Changes to a minibinder for prefoldin subunit 6

The target was prefoldin subunit 6 from Pentapetalae.

Target sequence: MISASFKRNELVLKELDLLREDANVYKLIGPVLVKQDLAEANANVRKRIEYISAELKRLDATVQDLEEKQNSKRDTILKLQQRIQSVQAGKGKA

Starting minibinder sequence: DDDEELVFEVEPEDLAIRLYEDKDGRYTLTLDGNLVASFKSAFTIFVYMDGDRIIIVIQDGDDVVLLIRYDRDKNEYEVLEDQ

Folding the sequences together gives this model.
């Protein structure tokens, strides 16, 4: 879930901010241990937070667009219902 | 002699990090012999070391799955959650 991922990344950043400047970071890829720069690791977490924030913004825009489309379809249905009632009323006069 | 297979063992700054896999494909991560995490999917593991303060981040792709703080001096760990 994108919101949960955002919060977990914020927790990671909070913990990383508590580390001293001489802390080491390692990435374990299977049996391979790759040392990484702490400042770069922090920057990567910040980039992930920015990416997730942008994704949330895009998803919000998509939801708004779908709601507008839903409202448009509802209006069309209402207009069709009114036309059906007009036809049925005219038919009943006949 | 049975059921769990050692996948890797590394000792950055003398911290014994071991990953085991059982017959069902479940992984177990230990730090200095302490079981700190168990999970089933392939993951990337980041280990941040600041003296006795160890932070473990387990990710599935870019998604953080587990965040663990391990105090090596006290031999204590805590899974960090949004509370």
């Amino acid at each position: 879930m994108i919101s949960a991922s955002f919060k977990r990344n914020e927790l990671v950043l909070k913990e990383l901010d508590l580390l001293r400047e001489d802390a080491n970071v390692y990435k374990l890829i299977g049996p391979v241990l790759v040392k990484q720069d702490l400042a770069e690791a922090n920057a990567n977490v910040r980039k992930r937070i920015e990416y997730i924030s942008a994704e949330l913004k895009r998803l919000d825009a998509t939801v708004q667009d779908l709601e507008e489309k839903q409202n448009s379809k509802r209006d069309t249905i209402l207009k069709l219902q009114q036309r059906i009632q007009s036809v049925q009323a005219g038919k009943g006069k006949a | 002699d049975d059921d769990e297979e050692l996948v890797f063992e590394v000792e950055p700054e003398d911290l014994a990090i071991r990953l085991y896999e059982d017959k069902d494909g479940r992984y177990t991560l230990t730090l200095d012999g302490n079981l700190v995490a168990s999970f089933k999917s392939a993951f990337t593991i980041f280990v941040y070391m600041d003296g006795d303060r160890i932070i473990i981040v387990i990710q599935d792709g870019d998604d953080v799955v587990l965040l663990i703080r391990y105090d090596r001096d006290k031999n204590e760990y805590e899974v960090l959650e949004d509370q």

None of these binders was made or assayed, and all structures and binding effects were computed.

The first mutant, R53I+E81Q, left predicted affinity about where it started. Binder R53 had formed a salt bridge with target E15 and leaned against target L18, whereas isoleucine found no lasting partner. Binder position 81 only grazed target L11 in either form. The salt bridge therefore seemed dispensable in this setting, and the starting design remained the current lead.

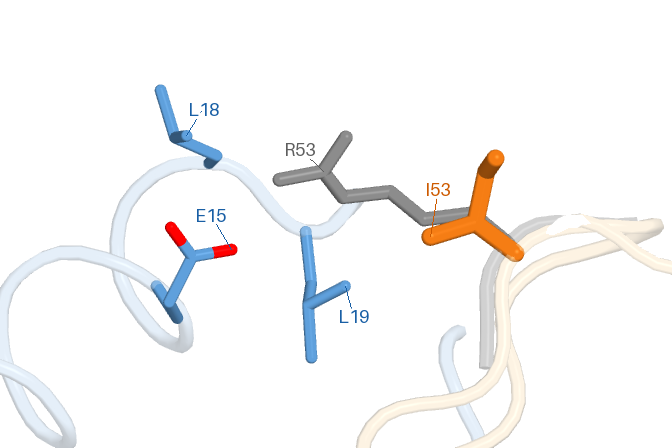
R53I is shown near target E15, L18 and L19, with the old side chain in gray, the new one in orange and target residues in blue. The close-ups each come from a single predicted structure, whose polar contacts are dashed; the description keeps to bonds found in a majority of the models.

With P12V+Y48F, computed binding held steady, and neither change was kept. Valine took over the binder proline's contacts with target Y26 and L33. Phenylalanine lay against target L16, L19, V25 and L38 just as tyrosine had, suggesting that this hydrophobic patch had little use for the hydroxyl group.

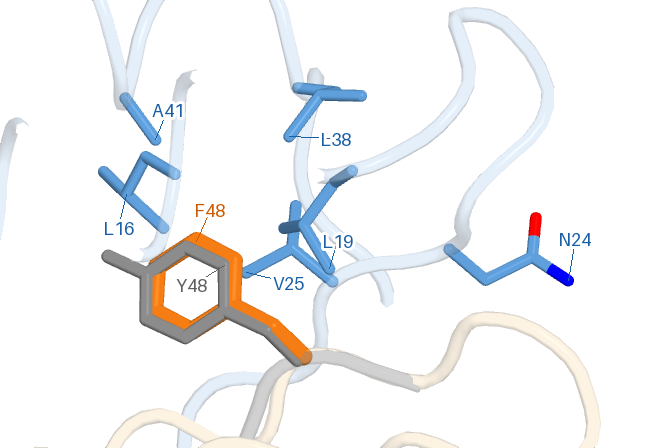
Y48F appears among target residues including L16, L19, V25 and L38.

F46L+D82N was about as likely to bind as the current lead, by the model, and was set aside. In the binder's fifth strand, leucine rested against target K27 as phenylalanine had, so this contact did not require a ring. Near the binder's C terminus, asparagine made fuller contact with target K7 than aspartate had.

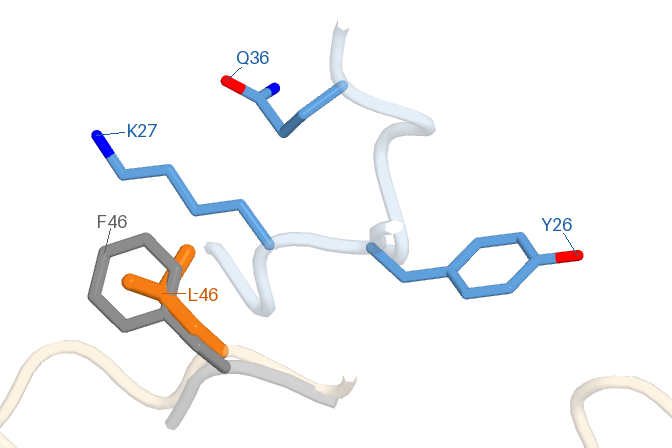
F46L is shown with target Y26, K27 and Q36.

D82N alone also made no appreciable difference to predicted affinity. This time the aspartate's faint touch on target K7 gave way to no stable contact, so the asparagine contact in the previous mutant was probably not a dependable one.

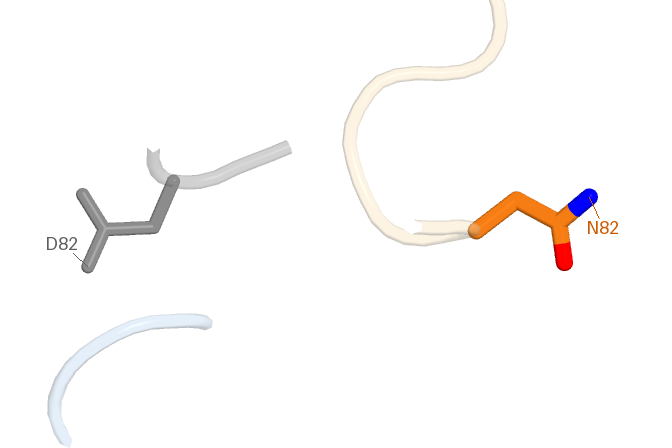
D82N is shown with the old binder overlaid on the new pose and no target residue near enough to draw.

Predicted affinity rose with F8I, which became the current lead. In the binder's first strand, both side chains met target L28, G30 and P31. The smaller, branched isoleucine may have fitted more comfortably where the target strand runs into a loop, but the unchanged partners did not reveal the cause.

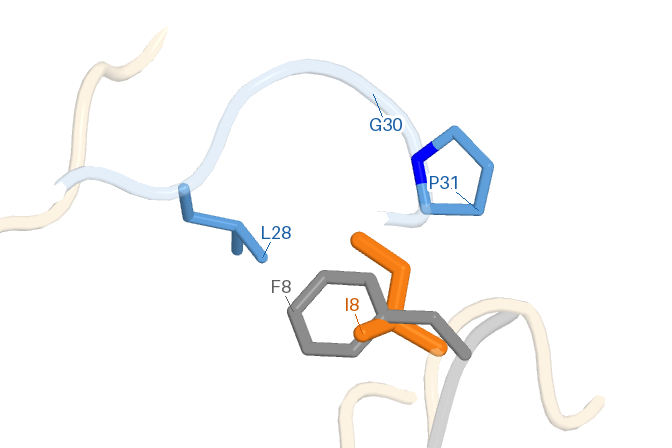
F8I sits beside target L28, G30 and P31.

M49V+D62L was expected to help, and both changes joined F8I in the current lead. Binder V49 preserved methionine's backbone hydrogen bond with target N24 and its contact with target Y26. In a binder loop, D62 had made a backbone hydrogen bond to target R48. Leucine instead lay against target R48 and Y51, with backbone hydrogen bonds to target S5 and N9, while binder V64 also reached target N9. Leucine can cover an aromatic ring and the nonpolar stem of arginine, making the loop a plausible source of the gain, although neither change was tried alone.

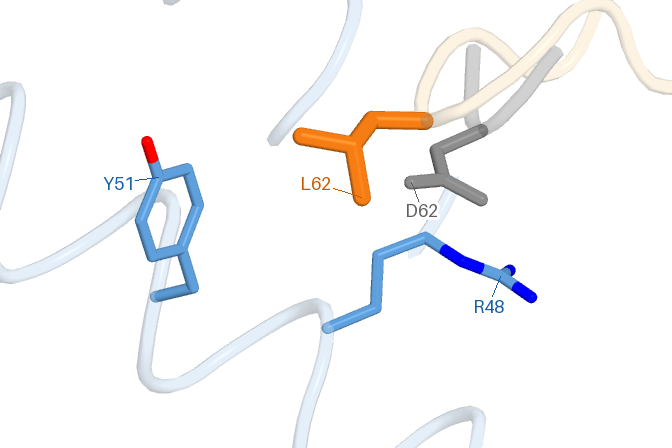
D62L is shown next to target R48 and Y51.

V47I barely moved computed binding and was not adopted. The binder's fifth strand kept its backbone hydrogen bond with target Y26, as suits an exchange between strand-favoring residues. Position 47 lost its contact with target L33, while binder I8 picked up target G30.

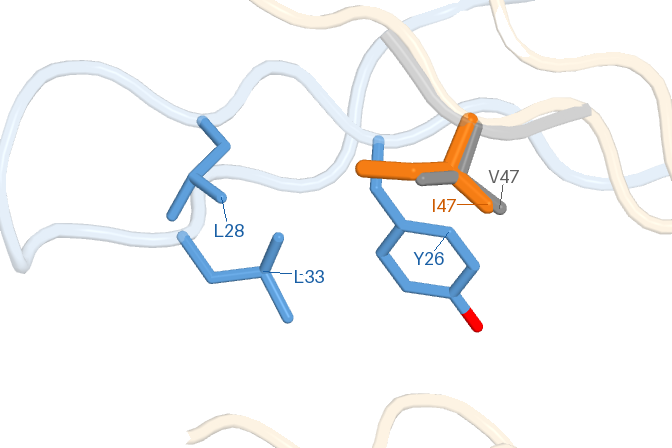
V47I appears with target Y26, L28 and L33.

D82E was predicted neither to improve nor to impair binding. Lengthening the acidic side chain traded contact with target K7 for a glancing approach to target L11, again suggesting that little depended on this part of the binder's tail. The current lead kept aspartate.

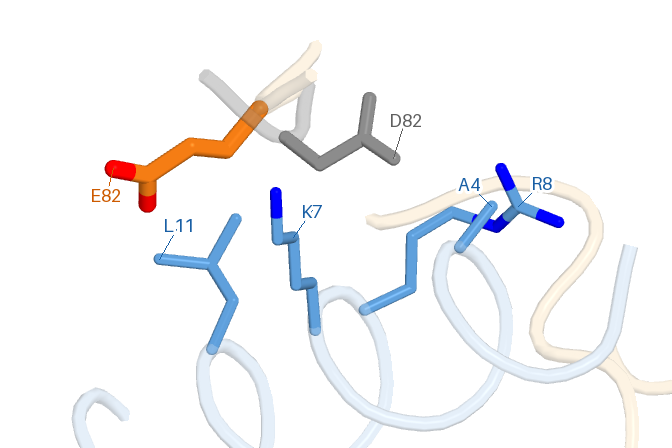
D82E is drawn near target A4, K7, R8 and L11.

For L67I, predicted affinity stayed roughly level, and leucine was retained. Either isomer reached from the binder's seventh strand to L11 and V12 on the target helix. That nonpolar surface appeared indifferent to where the side chain branched.

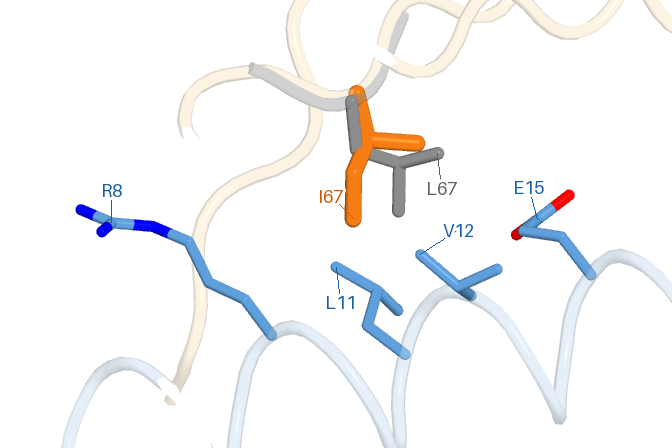
L67I is shown alongside target R8, L11, V12 and E15.

I8Y made the binder less likely to bind, by the model, so isoleucine stayed. Binder I8 had touched target L28 and P31, while tyrosine kept P31 but exchanged L28 for L33. Since phenylalanine had also fared worse than isoleucine, even while touching target L28, the site probably preferred a compact aliphatic group to an aromatic ring.

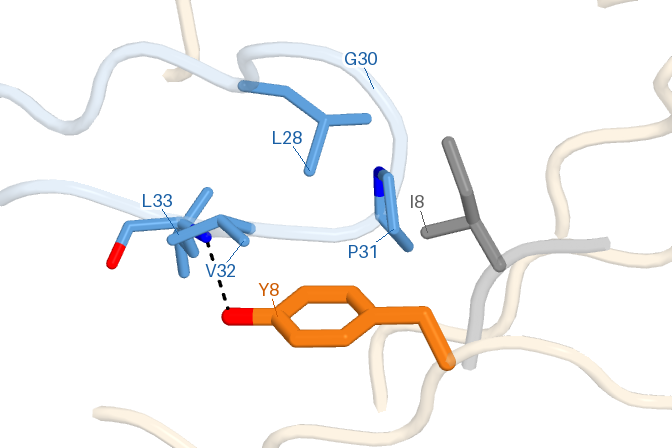
I8Y appears near target L28, G30, P31, V32 and L33.

L62A+V64K gave about the same computed binding as the current lead and was not carried forward. The old binder residues had engaged target S5, R8, N9, V12, R48 and Y51, but alanine merely brushed target R48 and lysine target I52. Contacts with target K7, E15 and L18 were lost elsewhere, while binder F46 gained target V25, A41 and N44. A shift in pose may have offset the losses.

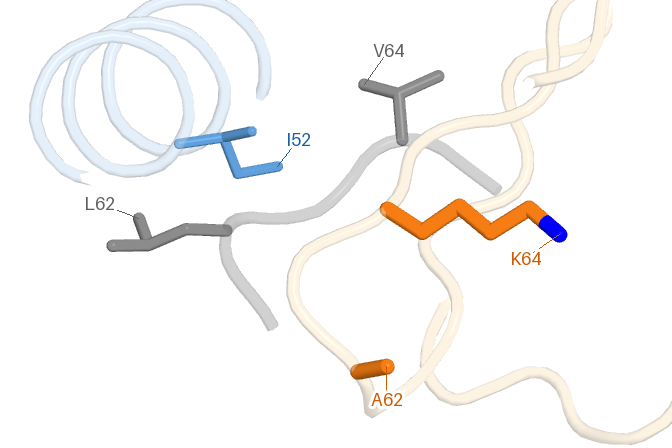
L62A+V64K is shown near target I52, with the old binder superimposed on the new pose.

Computed binding went down with Y48F+I55Y, and the pair was discarded. Binder F48 again kept tyrosine's hydrophobic partners. In the binder's sixth strand, I55 had rested against target E15, and tyrosine added a hydrogen bond to it and a contact with target L19. However, binder R53 lost target E15 and L18, and binder L62 lost its backbone bond to target S5. Crowding by the new ring was a reasonable suspect, given that Y48F had been tolerated earlier, but I55Y was never isolated.

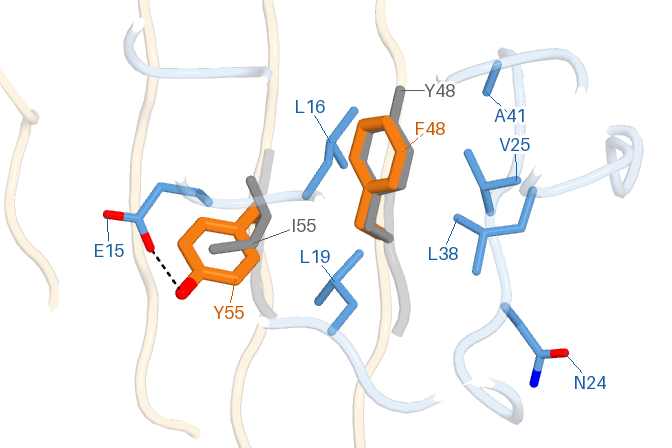
Y48F+I55Y is drawn with target residues including E15, L16, L19, V25 and L38.

I17L+R69K was predicted to impair binding and was dropped. Position 17, in the binder's second strand, only skimmed target L33 before and after. Lysine kept arginine's salt bridge to target E15 and pressed against that residue, but binder R53 lost its own bridge there. The shorter lysine may have altered how the glutamate was shared, or L17 may have disturbed the binder's own packing.

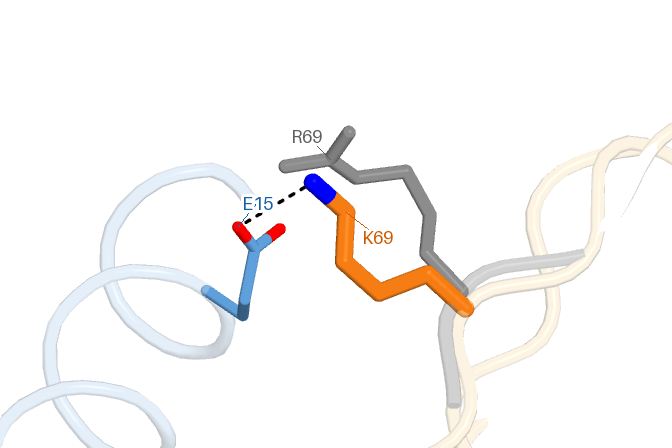
R69K is shown beside target E15.

V64N left the modelled likelihood of binding essentially unchanged, and the current lead stood. Valine had contacted target R8, N9 and V12, with a backbone hydrogen bond to R8, whereas asparagine hardly reached R8. Binder L62 lost its bonds to target S5 and N9, and binder R53 left target L18. As with L62A+V64K, binder F46 gained target V25, A41 and N44, hinting that a polar residue at position 64 encouraged a different but comparable pose.

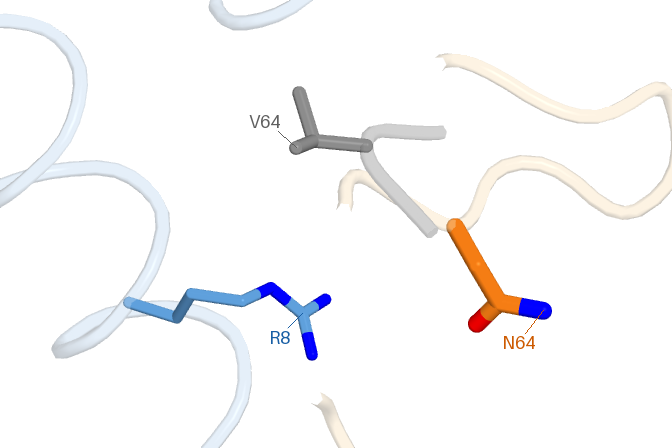
V64N appears near target R8, with the old binder placed on the new pose.

D82F had little effect on predicted affinity and was not kept. The ring lay against target R8, where aspartate had met target K7. Binder L62 gained target I52 and binder R69 added contact with target E15, while binder L67 lost target V12 and binder L80 lost target E15. Acidic, amide and aromatic side chains had all fared alike at position 82.

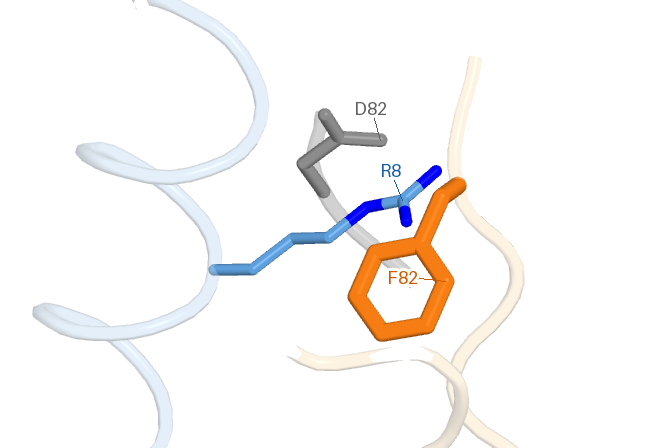
D82F is shown by target R8, with the old binder overlaid on the new pose.

Predicted affinity fell with D50Y, so the current lead retained aspartate. At the end of the binder's fifth strand, D50 had formed a salt bridge with target R20 and a hydrogen bond to its backbone. Tyrosine still touched target L19, R20 and A23, and met target D22 without a like charge, but it gave up those polar bonds. The bridge from binder R53 to target E15 also disappeared. Holding target R20 apparently mattered more than relieving repulsion from target D22.

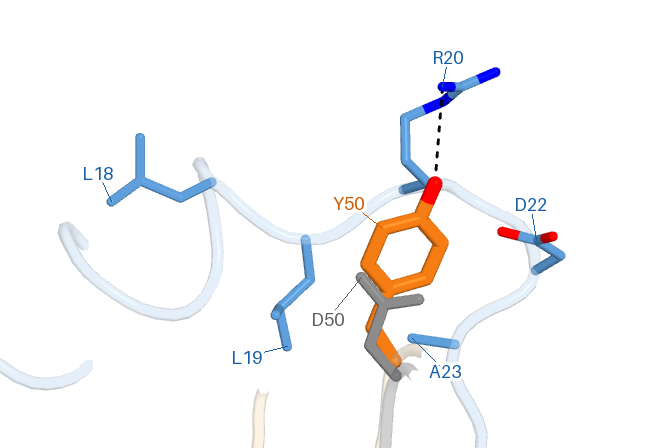
D50Y is drawn among target L18, L19, R20, D22 and A23.

E13S+I45W was expected to hurt and went no further. From a binder loop, E13 had hydrogen-bonded to target N24 and Y26, but the shorter serine made no persistent contact. Tryptophan preserved isoleucine's backbone bond and side-chain contact with target L28. Binder L62 gained target I52, while binder R53 lost target E15 and L18. The missing hydrogen bonds, the bulky indole or both could have been responsible.

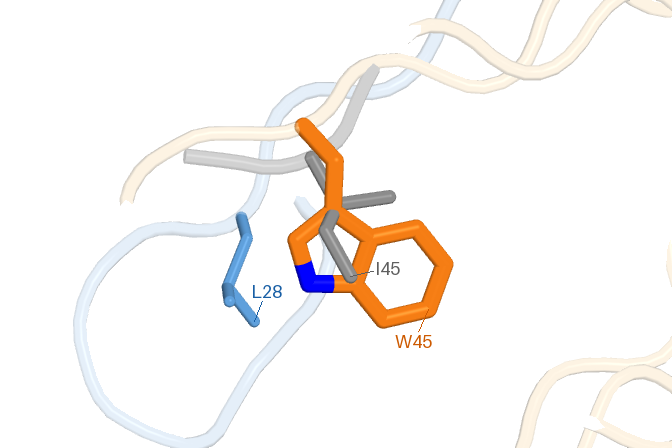
I45W is shown next to target L28.

With I45L, computed binding went up, and the mutant became the current lead. Leucine kept the same backbone hydrogen bond and side-chain contact with target L28, so the differences lay elsewhere. Binder L62 gained target I52, binder V65 made a backbone hydrogen bond to target R8, and binder Y48 lost target L38. Moving the side-chain branch away from the backbone may have let the binder settle differently, though the local contacts did not explain the gain.

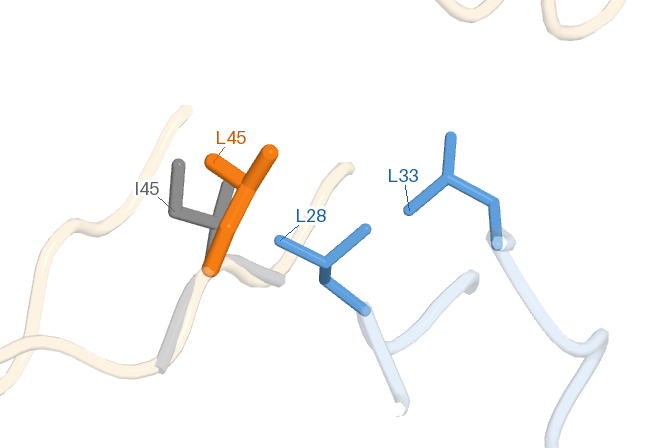
I45L appears with target L28 and L33.

The best design overall was F8I+I45L+M49V+D62L, which was far more likely to bind than the starting design, by the model, and had a confidently predicted interface.

Final sequence: DDDEELVIEVEPEDLAIRLYEDKDGRYTLTLDGNLVASFKSAFTLFVYVDGDRIIIVIQDGLDVVLLIRYDRDKNEYEVLEDQ

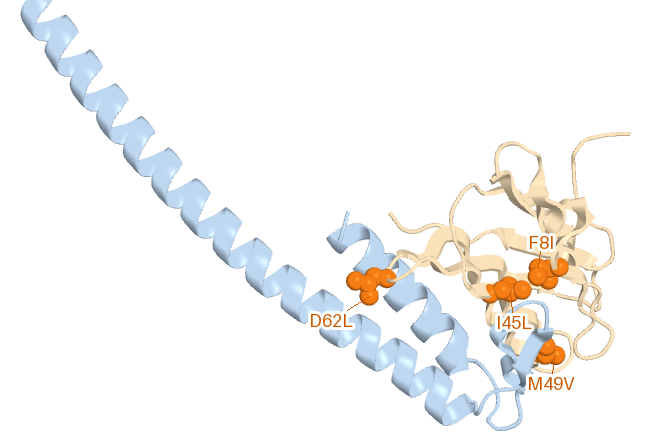
The whole final complex is shown with the target in pale blue, the binder in pale orange and the side chains that differ from the start as orange spheres.

The predictions favored a binder that paired a strand with the target's own, through backbone hydrogen bonds from binder positions 45, 47 and 49 to target L28, Y26 and N24. Near target L28 they preferred medium-sized aliphatic side chains, with isoleucine at binder position 8 and leucine at 45. Valine or isoleucine served at binder position 47, and tyrosine or phenylalanine at 48 covered target L16, L19 and V25. Binder V57, V64 and L67 met the helix around target V12. Binder L62, favored together with V49, covered target R48, Y51 and I52, although the contacts from positions 62 and 64 could be traded for others.

The favored designs also kept polar partners, with binder E13 at target N24 and Y26, binder D50 at target R20, and binder R53 and R69 at target E15. Several poorer mutants lost the R53 bridge, but its removal in the first mutant carried no clear predicted cost, so it could not be called essential. Binder position 82 offered little to gain. The predictions argued against aromatic rings at binder position 8 and tyrosine in place of D50, and, only as pairs, against Y48F+I55Y, I17L+R69K and E13S+I45W.